# Mutations in a minibinder against a Prunus pectinesterase inhibitor domain-containing protein

The target was a pectinesterase inhibitor domain-containing protein from Prunus.

Target sequence: MRSLKWIIACLTLFVLSQSRGSVSTDLVEETCHKTTNYDLCVSSLKSDPRSSTADVKGLARIALDQTLTNSVDTQARIARLFNETSDEYIRKGLGTCKDEYDLGVGKITEATKNVILSRFVDARNDVADVADEVNTCEESFSRGGRWRQSPLTDRNNVIVRFAKFTGEIIAILG

Starting binder sequence: VEDLTLEELVELVREFHRARGRFSRERWLRLARRAPGIMELDEEGLERLIDEVSEESGYDPAHVRRFFRRLRRYYEQLLQ

Computed backbone of the complex, before any changes:
Amino acid sequence: MRSLKWIIACLTLFVLSQSRGSVSTDLVEETCHKTTNYDLCVSSLKSDPRSSTADVKGLARIALDQTLTNSVDTQARIARLFNETSDEYIRKGLGTCKDEYDLGVGKITEATKNVILSRFVDARNDVADVADEVNTCEESFSRGGRWRQSPLTDRNNVIVRFAKFTGEIIAILG
Amino acid sequence: VEDLTLEELVELVREFHRARGRFSRERWLRLARRAPGIMELDEEGLERLIDEVSEESGYDPAHVRRFFRRLRRYYEQLLQ
């Protein structure tokens, strides 16, 4: 059996490695267990190499970056779809979606600034606003007297789910 | 406290869209304090109110629904 000095040294190293915010060997999994979509949370955060060394605040910022990237990609898709369609009702819905995604990108930027400044209530409200704006885009195709299938449903669903788990990570902070 | 009237809701929706959805948290909480009857409506009752506000304000029901979703979120914060 190892001497008592080795046991104390191992326990001392373990205690020192337990710096604030590093109790678990996998903070991503611990954090994502506190969200309502564990699988998406884990797969999304672990796809970013910065997550392996981030604290919870860093994980929130990474999730916001990913939400922003998906939203900007969707802005480009909206513009392409608008140029490719002549259907009056699809174009009207895409016009609404352009306005809502422009607002949403702004809110993600505000949420990032608020997380950096530790204004977590404001950041959670910013992220919840993103989900509202994306849902307004989706709903714009099913109202107004002439129904159309939304061309953005899959994109909108992804972003709503990102906004949701991002807001849940921010809620851990305050 | 008396609930927000239809006339007030129509004007608030107009202000909300002119402000590009940027009411302060403090303003939302003040509005929420005047919304308990509205926030207790069932889905059918809320949809009728949204349609009525949409017709009077001229905004698409989707935009009006965004206003009420946000009001509900702040109402829930007020209850906590």
């Amino acid at each position: 059996m190892r001497s008592l000095k080795w046991i104390i040294a191992c326990l001392t190293l373990f205690v020192l490695s337990q710096s604030r915010g590093s109790v678990s060997t996998d903070l991503v999994e611990e954090t994502c267990h506190k969200t309502t979509n564990y699988d998406l949370c884990v797969s999304s955060l672990k796809s970013d190499p910065r997550s392996s060394t981030a604290d919870v605040k860093g994980l929130a910022r990474i999730a916001l970056d990913q939400t922003l990237t998906n939203s900007v990609d969707t802005q480009a898709r909206i513009a392409r779809l608008f140029n490719e369609t002549s259907d009056e009702y699809i174009r009207k819905g895409l016009g609404t979606c352009k306005d809502e995604y422009d607002l949403g990108v702004g809110k993600i930027t505000e949420a990032t600034k608020n997380v950096i400044l530790s204004r977590f209530v404001d950041a959670r409200n910013d992220v919840a606003d993103v989900a509202d704006e994306v849902n307004t885009c989706e709903e714009s195709f099913s109202r107004g007297g002439r129904w159309r299938q939304s061309p953005l449903t899959d994109r909108n669903n992804v972003i709503v789910r990102f906004a949701k788990f991002t807001g849940e990570i921010i809620a851990i902070l305050g | 406290v008396e609930d927000l009237t239809l006339e007030e809701l129509v004007e608030l929706v107009r202000e909300f869209h002119r402000a590009r959805g940027r009411f302060s948290r403090e303003r939302w909480l003040r509005l929420a304090r005047r919304a308990p009857g509205i926030m207790e409506l069932d889905e059918e009752g809320l949809e009728r109110l949204i349609d009525e506000v949409s017709e009077e304000s001229g905004y698409d029901p989707a935009h009006v629904r965004r206003f009420f979703r946000r009001l509900r979120r702040y109402y829930e914060q007020l209850l906590q």

All structures and binding outcomes described here were computed rather than measured.

## Round 1: glutamates in place of Asp60 and Arg69, glutamine in place of Arg73

With glutamates in place of the binder's Asp60 and Arg69 and glutamine in place of Arg73, computed binding went down. On helix 4, Arg69 had formed a salt bridge with target Glu139. Arg73 had paired with target Asp129 and Asp132, rested against Ala128 and hydrogen-bonded to Asn125, while loop residue Asp60 only grazed target Arg143.

The variant could not be placed reliably. Losing positive charge opposite an acidic surface was a likely cause, although the mutations were not separated. The starting design remained the running best.

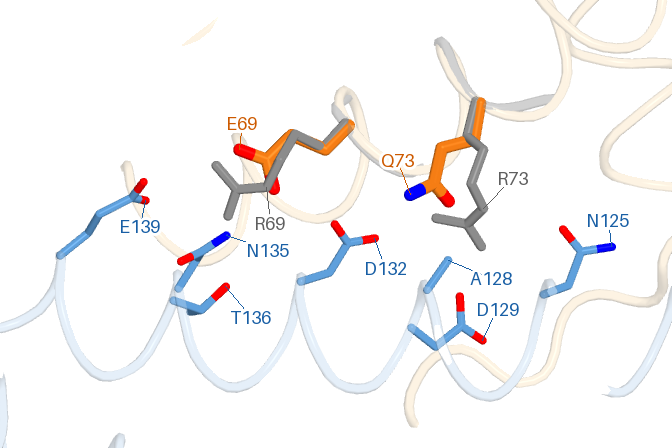
Glutamine in place of Arg73 and glutamate in place of Arg69, laid onto the earlier pose, with old side chains gray, new ones orange and target residues, including Asp129, Asp132 and Glu139, blue. In every panel, a dashed line is a polar contact in that particular model; the text follows the consensus of the predictions, so the two can differ.

## Round 2: asparagine in place of Arg22, arginine in place of His63, alanine in place of Arg65

Asparagine in place of Arg22, arginine in place of His63 and alanine in place of Arg65 together came out ahead in the prediction. On helix 4, His63 had scarcely reached target Glu100 and Thr136, whereas the longer, charged Arg63 formed a salt bridge with target Asp99. Ala65 gave up a salt bridge to target Glu139, and loop position 22 exchanged a faint contact with target Glu110 for one with Lys107. Binder Pro61 settled against target Arg143, which also lay near the like charge of binder Arg69.

The Asp99 pairing may have helped, but its share was not isolated. All three mutations entered the running best.

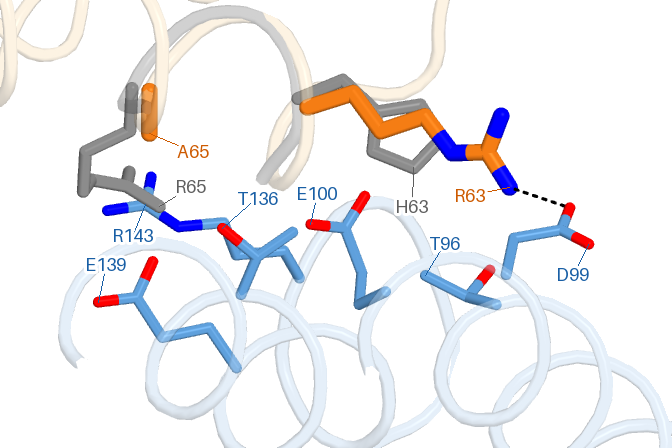
Arginine in place of His63 and alanine in place of Arg65, with target Asp99, Glu100, Glu139 and Arg143.

## Round 3: glutamine in place of Glu47, valines in place of Ile50 and Arg73

Computed binding fell sharply with glutamine in place of Glu47 and valines in place of Ile50 and Arg73. On binder helix 3, Glu47 had formed a salt bridge with target Arg143, which Ile50 merely brushed. No dependable pose emerged, plausibly because neutral side chains could replace neither that bridge nor those from Arg73 to the target's aspartates.

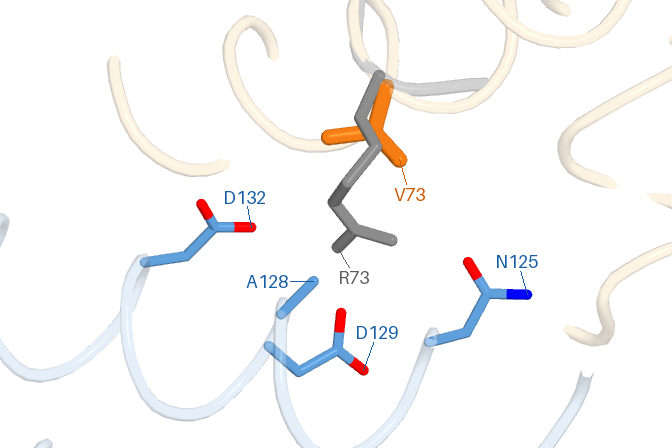
Valine in place of Arg73, laid onto the earlier pose beside target Ala128, Asp129 and Asp132.

## Round 4: phenylalanine in place of Arg25, threonine in place of Arg70, lysine in place of Arg73

A variant with phenylalanine in place of Arg25, threonine in place of Arg70 and lysine in place of Arg73 came out far behind in the prediction. Binder Arg25, on helix 2, had lain against target Val121, and Arg70, on helix 4, had formed salt bridges with target Asp129, Asp132 and Glu133. The variant's placement was uncertain. Changing both arginines at this acidic cluster probably contributed, since threonine is short and neutral and lysine offers fewer hydrogen bonds.

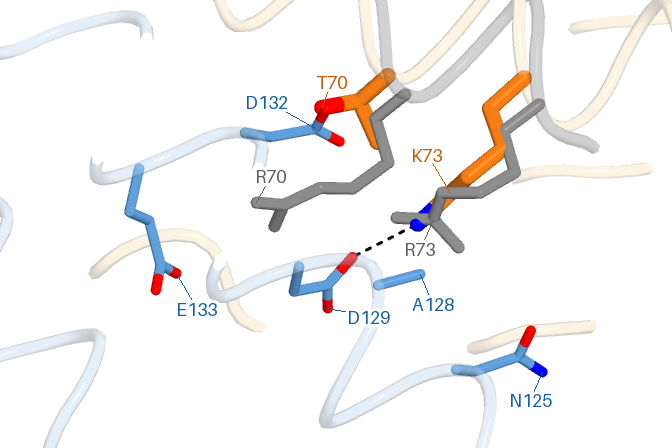
Lysine in place of Arg73 and threonine in place of Arg70, with target Asp129, Asp132 and Glu133.

## Round 5: phenylalanine in place of Tyr74

Phenylalanine in place of Tyr74 left computed binding about level. Either ring lay against target Asn125 from helix 4, suggesting that the hydroxyl added little. Binder Arg69 gained a hydrogen bond to the backbone of target Asp132 without evident benefit, and tyrosine was retained.

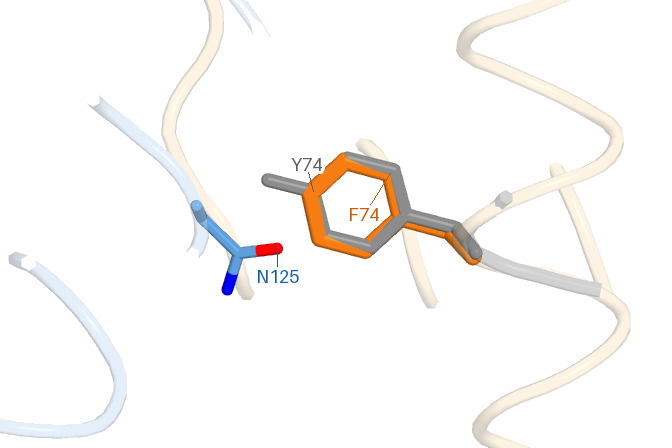
Phenylalanine in place of Tyr74, beside target Asn125.

## Round 6: serine in place of Ala62, phenylalanine in place of Arg66, histidine in place of Tyr74

Serine in place of Ala62, phenylalanine in place of Arg66 and histidine in place of Tyr74 sent computed binding far down. On helix 4, Ala62 had packed against target Glu139 and Tyr74 against target Asn125, while Arg66 had formed salt bridges with target Glu100 and Glu133. No convincing complex was predicted. An uncharged ring between those glutamates seemed a poor match, though the other mutations could also have mattered.

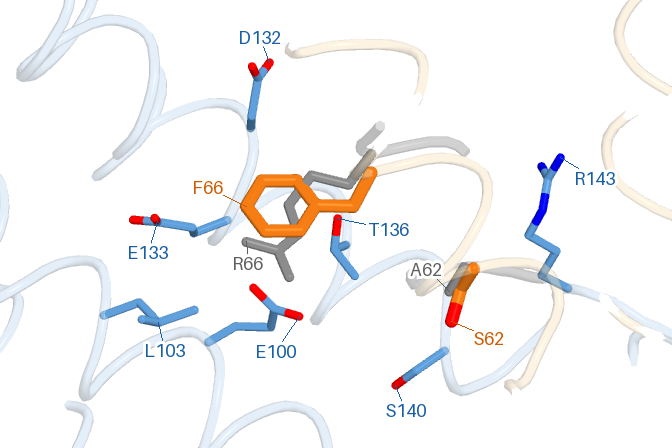
Phenylalanine in place of Arg66 and serine in place of Ala62, with target Glu100, Glu133 and Ser140.

## Round 7: methionine in place of Arg25

The prediction hardly moved with methionine in place of Arg25. Methionine leaned on target Val121 as arginine had, so this nonpolar contact apparently did not require a charge. The mutation was not carried forward.

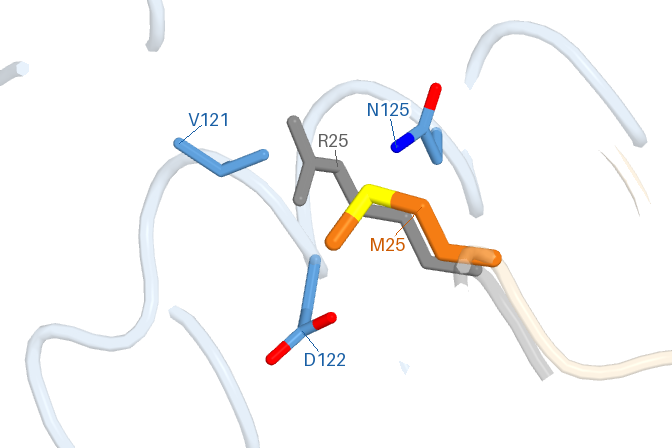
Methionine in place of Arg25, with target Val121, Asp122 and Asn125.

## Round 8: methionine in place of Arg73

Methionine in place of Arg73 came out behind the running best in the prediction, and its pose was unresolved. Methionine could in principle cover target Ala128, but could not form salt bridges with Asp129 and Asp132. This single mutation suggested that a long side chain without charge was insufficient here.

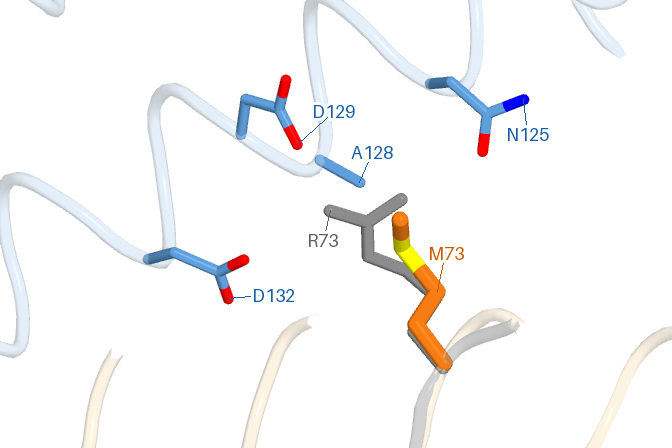
Methionine in place of Arg73, laid onto the earlier pose near target Ala128, Asp129 and Asp132.

## Round 9: serine in place of Arg63, phenylalanine in place of Arg66, methionine in place of Arg70

With serine in place of Arg63, phenylalanine in place of Arg66 and methionine in place of Arg70, computed binding dropped steeply. These helix 4 arginines had together engaged target Asp99, Glu100, Asp129, Asp132 and Glu133. Without them the binder found no reliable position, consistent with a collective need for positive charge along this face.

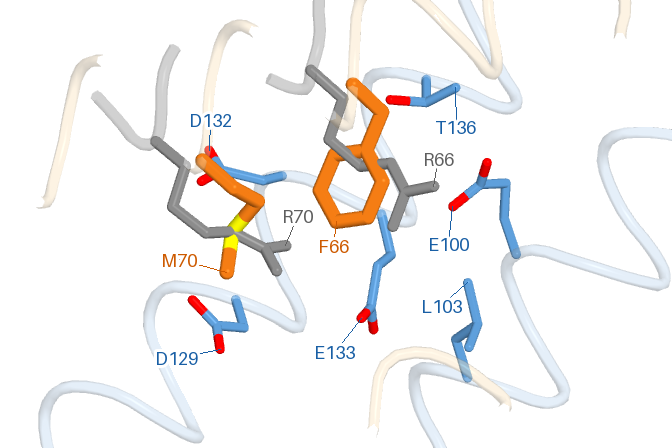
Phenylalanine in place of Arg66 and methionine in place of Arg70, with target Glu100, Asp129, Asp132 and Glu133.

## Round 10: isoleucine in place of Glu47

Isoleucine in place of Glu47 lowered computed binding. The salt bridge to target Arg143 disappeared, and isoleucine made no lasting contact. Binder Arg69 no longer sat near Arg143, but any relief from repulsion apparently failed to offset the lost pairing. The round 2 design remained the running best.

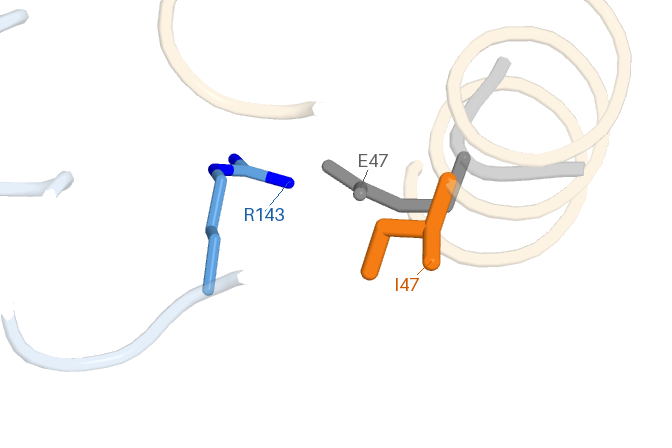
Isoleucine in place of Glu47, with target Arg143.

## Round 11: glutamine in place of Pro61

Glutamine in place of Pro61 made little difference to computed binding. Both residues rested on target Arg143 from the start of helix 4, suggesting that the contact did not depend on proline's ring. Proline stayed.

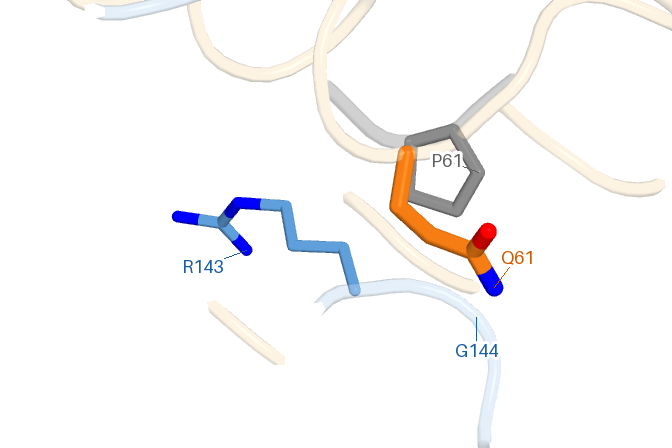
Glutamine in place of Pro61, with target Arg143 and Gly144.

## Round 12: lysine in place of Arg66

Lysine in place of Arg66 came out far ahead in the prediction. It preserved the salt bridges to target Glu100 and Glu133, while trading packing against target Asp132 for packing against Thr136. Binder Arg69 also gained a salt bridge with Asp132. The slimmer lysine may have fitted better between the glutamates and left room for its neighbour. It joined the running best.

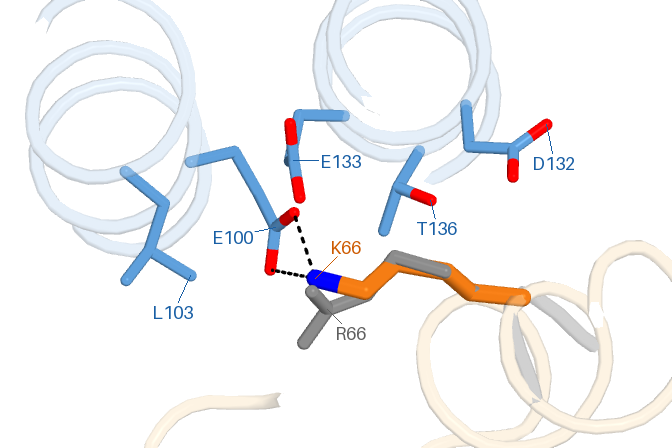
Lysine in place of Arg66, with target Glu100, Asp132, Glu133 and Thr136.

## Round 13: lysine in place of Arg73

Lysine in place of Arg73 brought computed binding far down. It kept the salt bridge to target Asp129 but lost arginine's contacts with Asp132, Ala128 and Asn125. Binder Tyr74 and Gln77 also let go of Asn125, and gains elsewhere, including a salt bridge from binder Asp60 to target Arg146, did not compensate. Charge alone seemed insufficient: arginine's broad guanidinium group could span neighbouring aspartates in a way that lysine's amine did not. Arginine was retained.

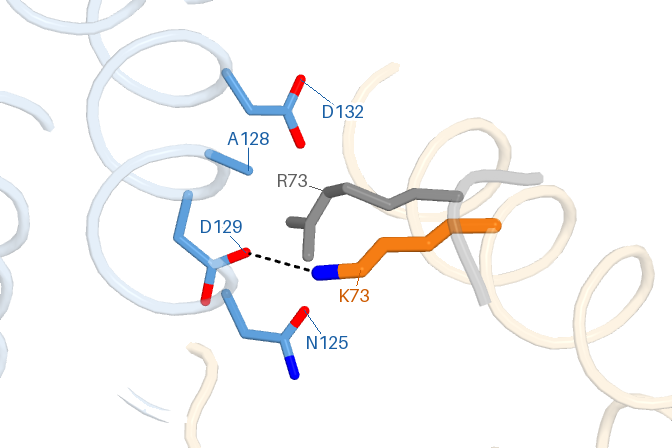
Lysine in place of Arg73, with target Asn125, Ala128, Asp129 and Asp132.

## Round 14: tyrosine in place of Glu47, asparagine in place of Lys66, leucine in place of Arg73

Combining tyrosine in place of Glu47, asparagine in place of Lys66 and leucine in place of Arg73 put the variant far behind in the prediction. The original residues had supplied salt bridges to target Arg143, to Glu100 and Glu133, and to Asp129 and Asp132, respectively. All the replacements were neutral, which probably explained why no trustworthy pose emerged. None was kept.

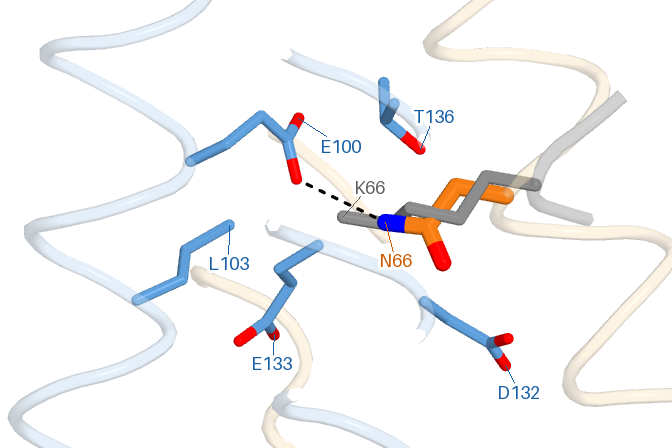
Asparagine in place of Lys66, with target Glu100, Glu133 and Thr136.

## Round 15: glutamate in place of Asp60

With glutamate in place of Asp60, computed binding went up. The loop aspartate had only skimmed target Thr96, whereas glutamate hydrogen-bonded to it, presumably through the reach of its extra methylene. Binder Ala65 also packed against target Arg143. The mutation was kept, and its effect alone suggested that the loss in round 1 had come from the accompanying arginine replacements, although the background differed.

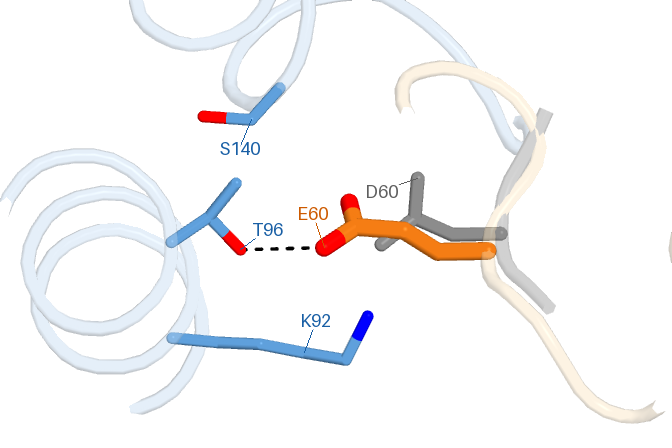
Glutamate in place of Asp60, with target Lys92, Thr96 and Ser140.

## The resulting design and what the predictions favored

The overall best design came from round 15 and finished far ahead of the start in the prediction, with a confidently modelled interface. It carried the new residues Asn22, Glu60, Arg63, Ala65 and Lys66.

Final binder sequence: VEDLTLEELVELVREFHRARGNFSRERWLRLARRAPGIMELDEEGLERLIDEVSEESGYEPARVAKFFRRLRRYYEQLLQ

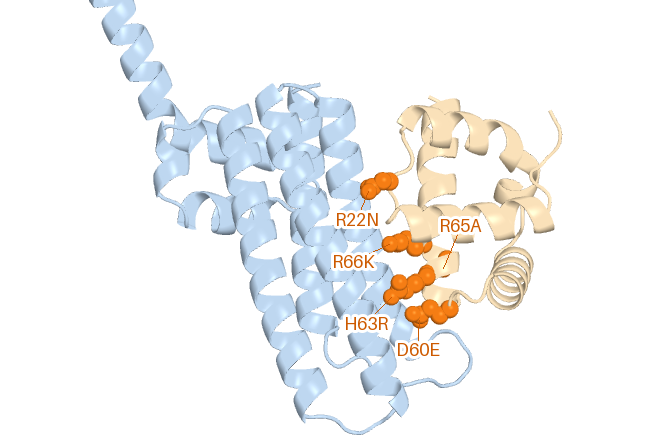
The whole final complex, with the target pale blue, the binder pale orange and side chains that differ from the start as orange spheres.

The predictions favored a positively charged helix 4 facing the target's acidic helices, with shape matched to each site. Binder position 73 did best with arginine spanning target Asp129 and Asp132, whereas position 66 preferred lysine between target Glu100 and Glu133. Binder Arg63, Arg69 and Arg70 extended this network, though none was tested alone. Glutamate was favored at binder position 47, opposite target Arg143, and at position 60, within reach of target Thr96.

Packing positions 25, 61 and 74 each tolerated a replacement that preserved the contact. The changes to avoid, by these predictions, were stripping positive charge from helix 4's acid-facing network, neutralizing Glu47, and replacing Arg73, even with lysine.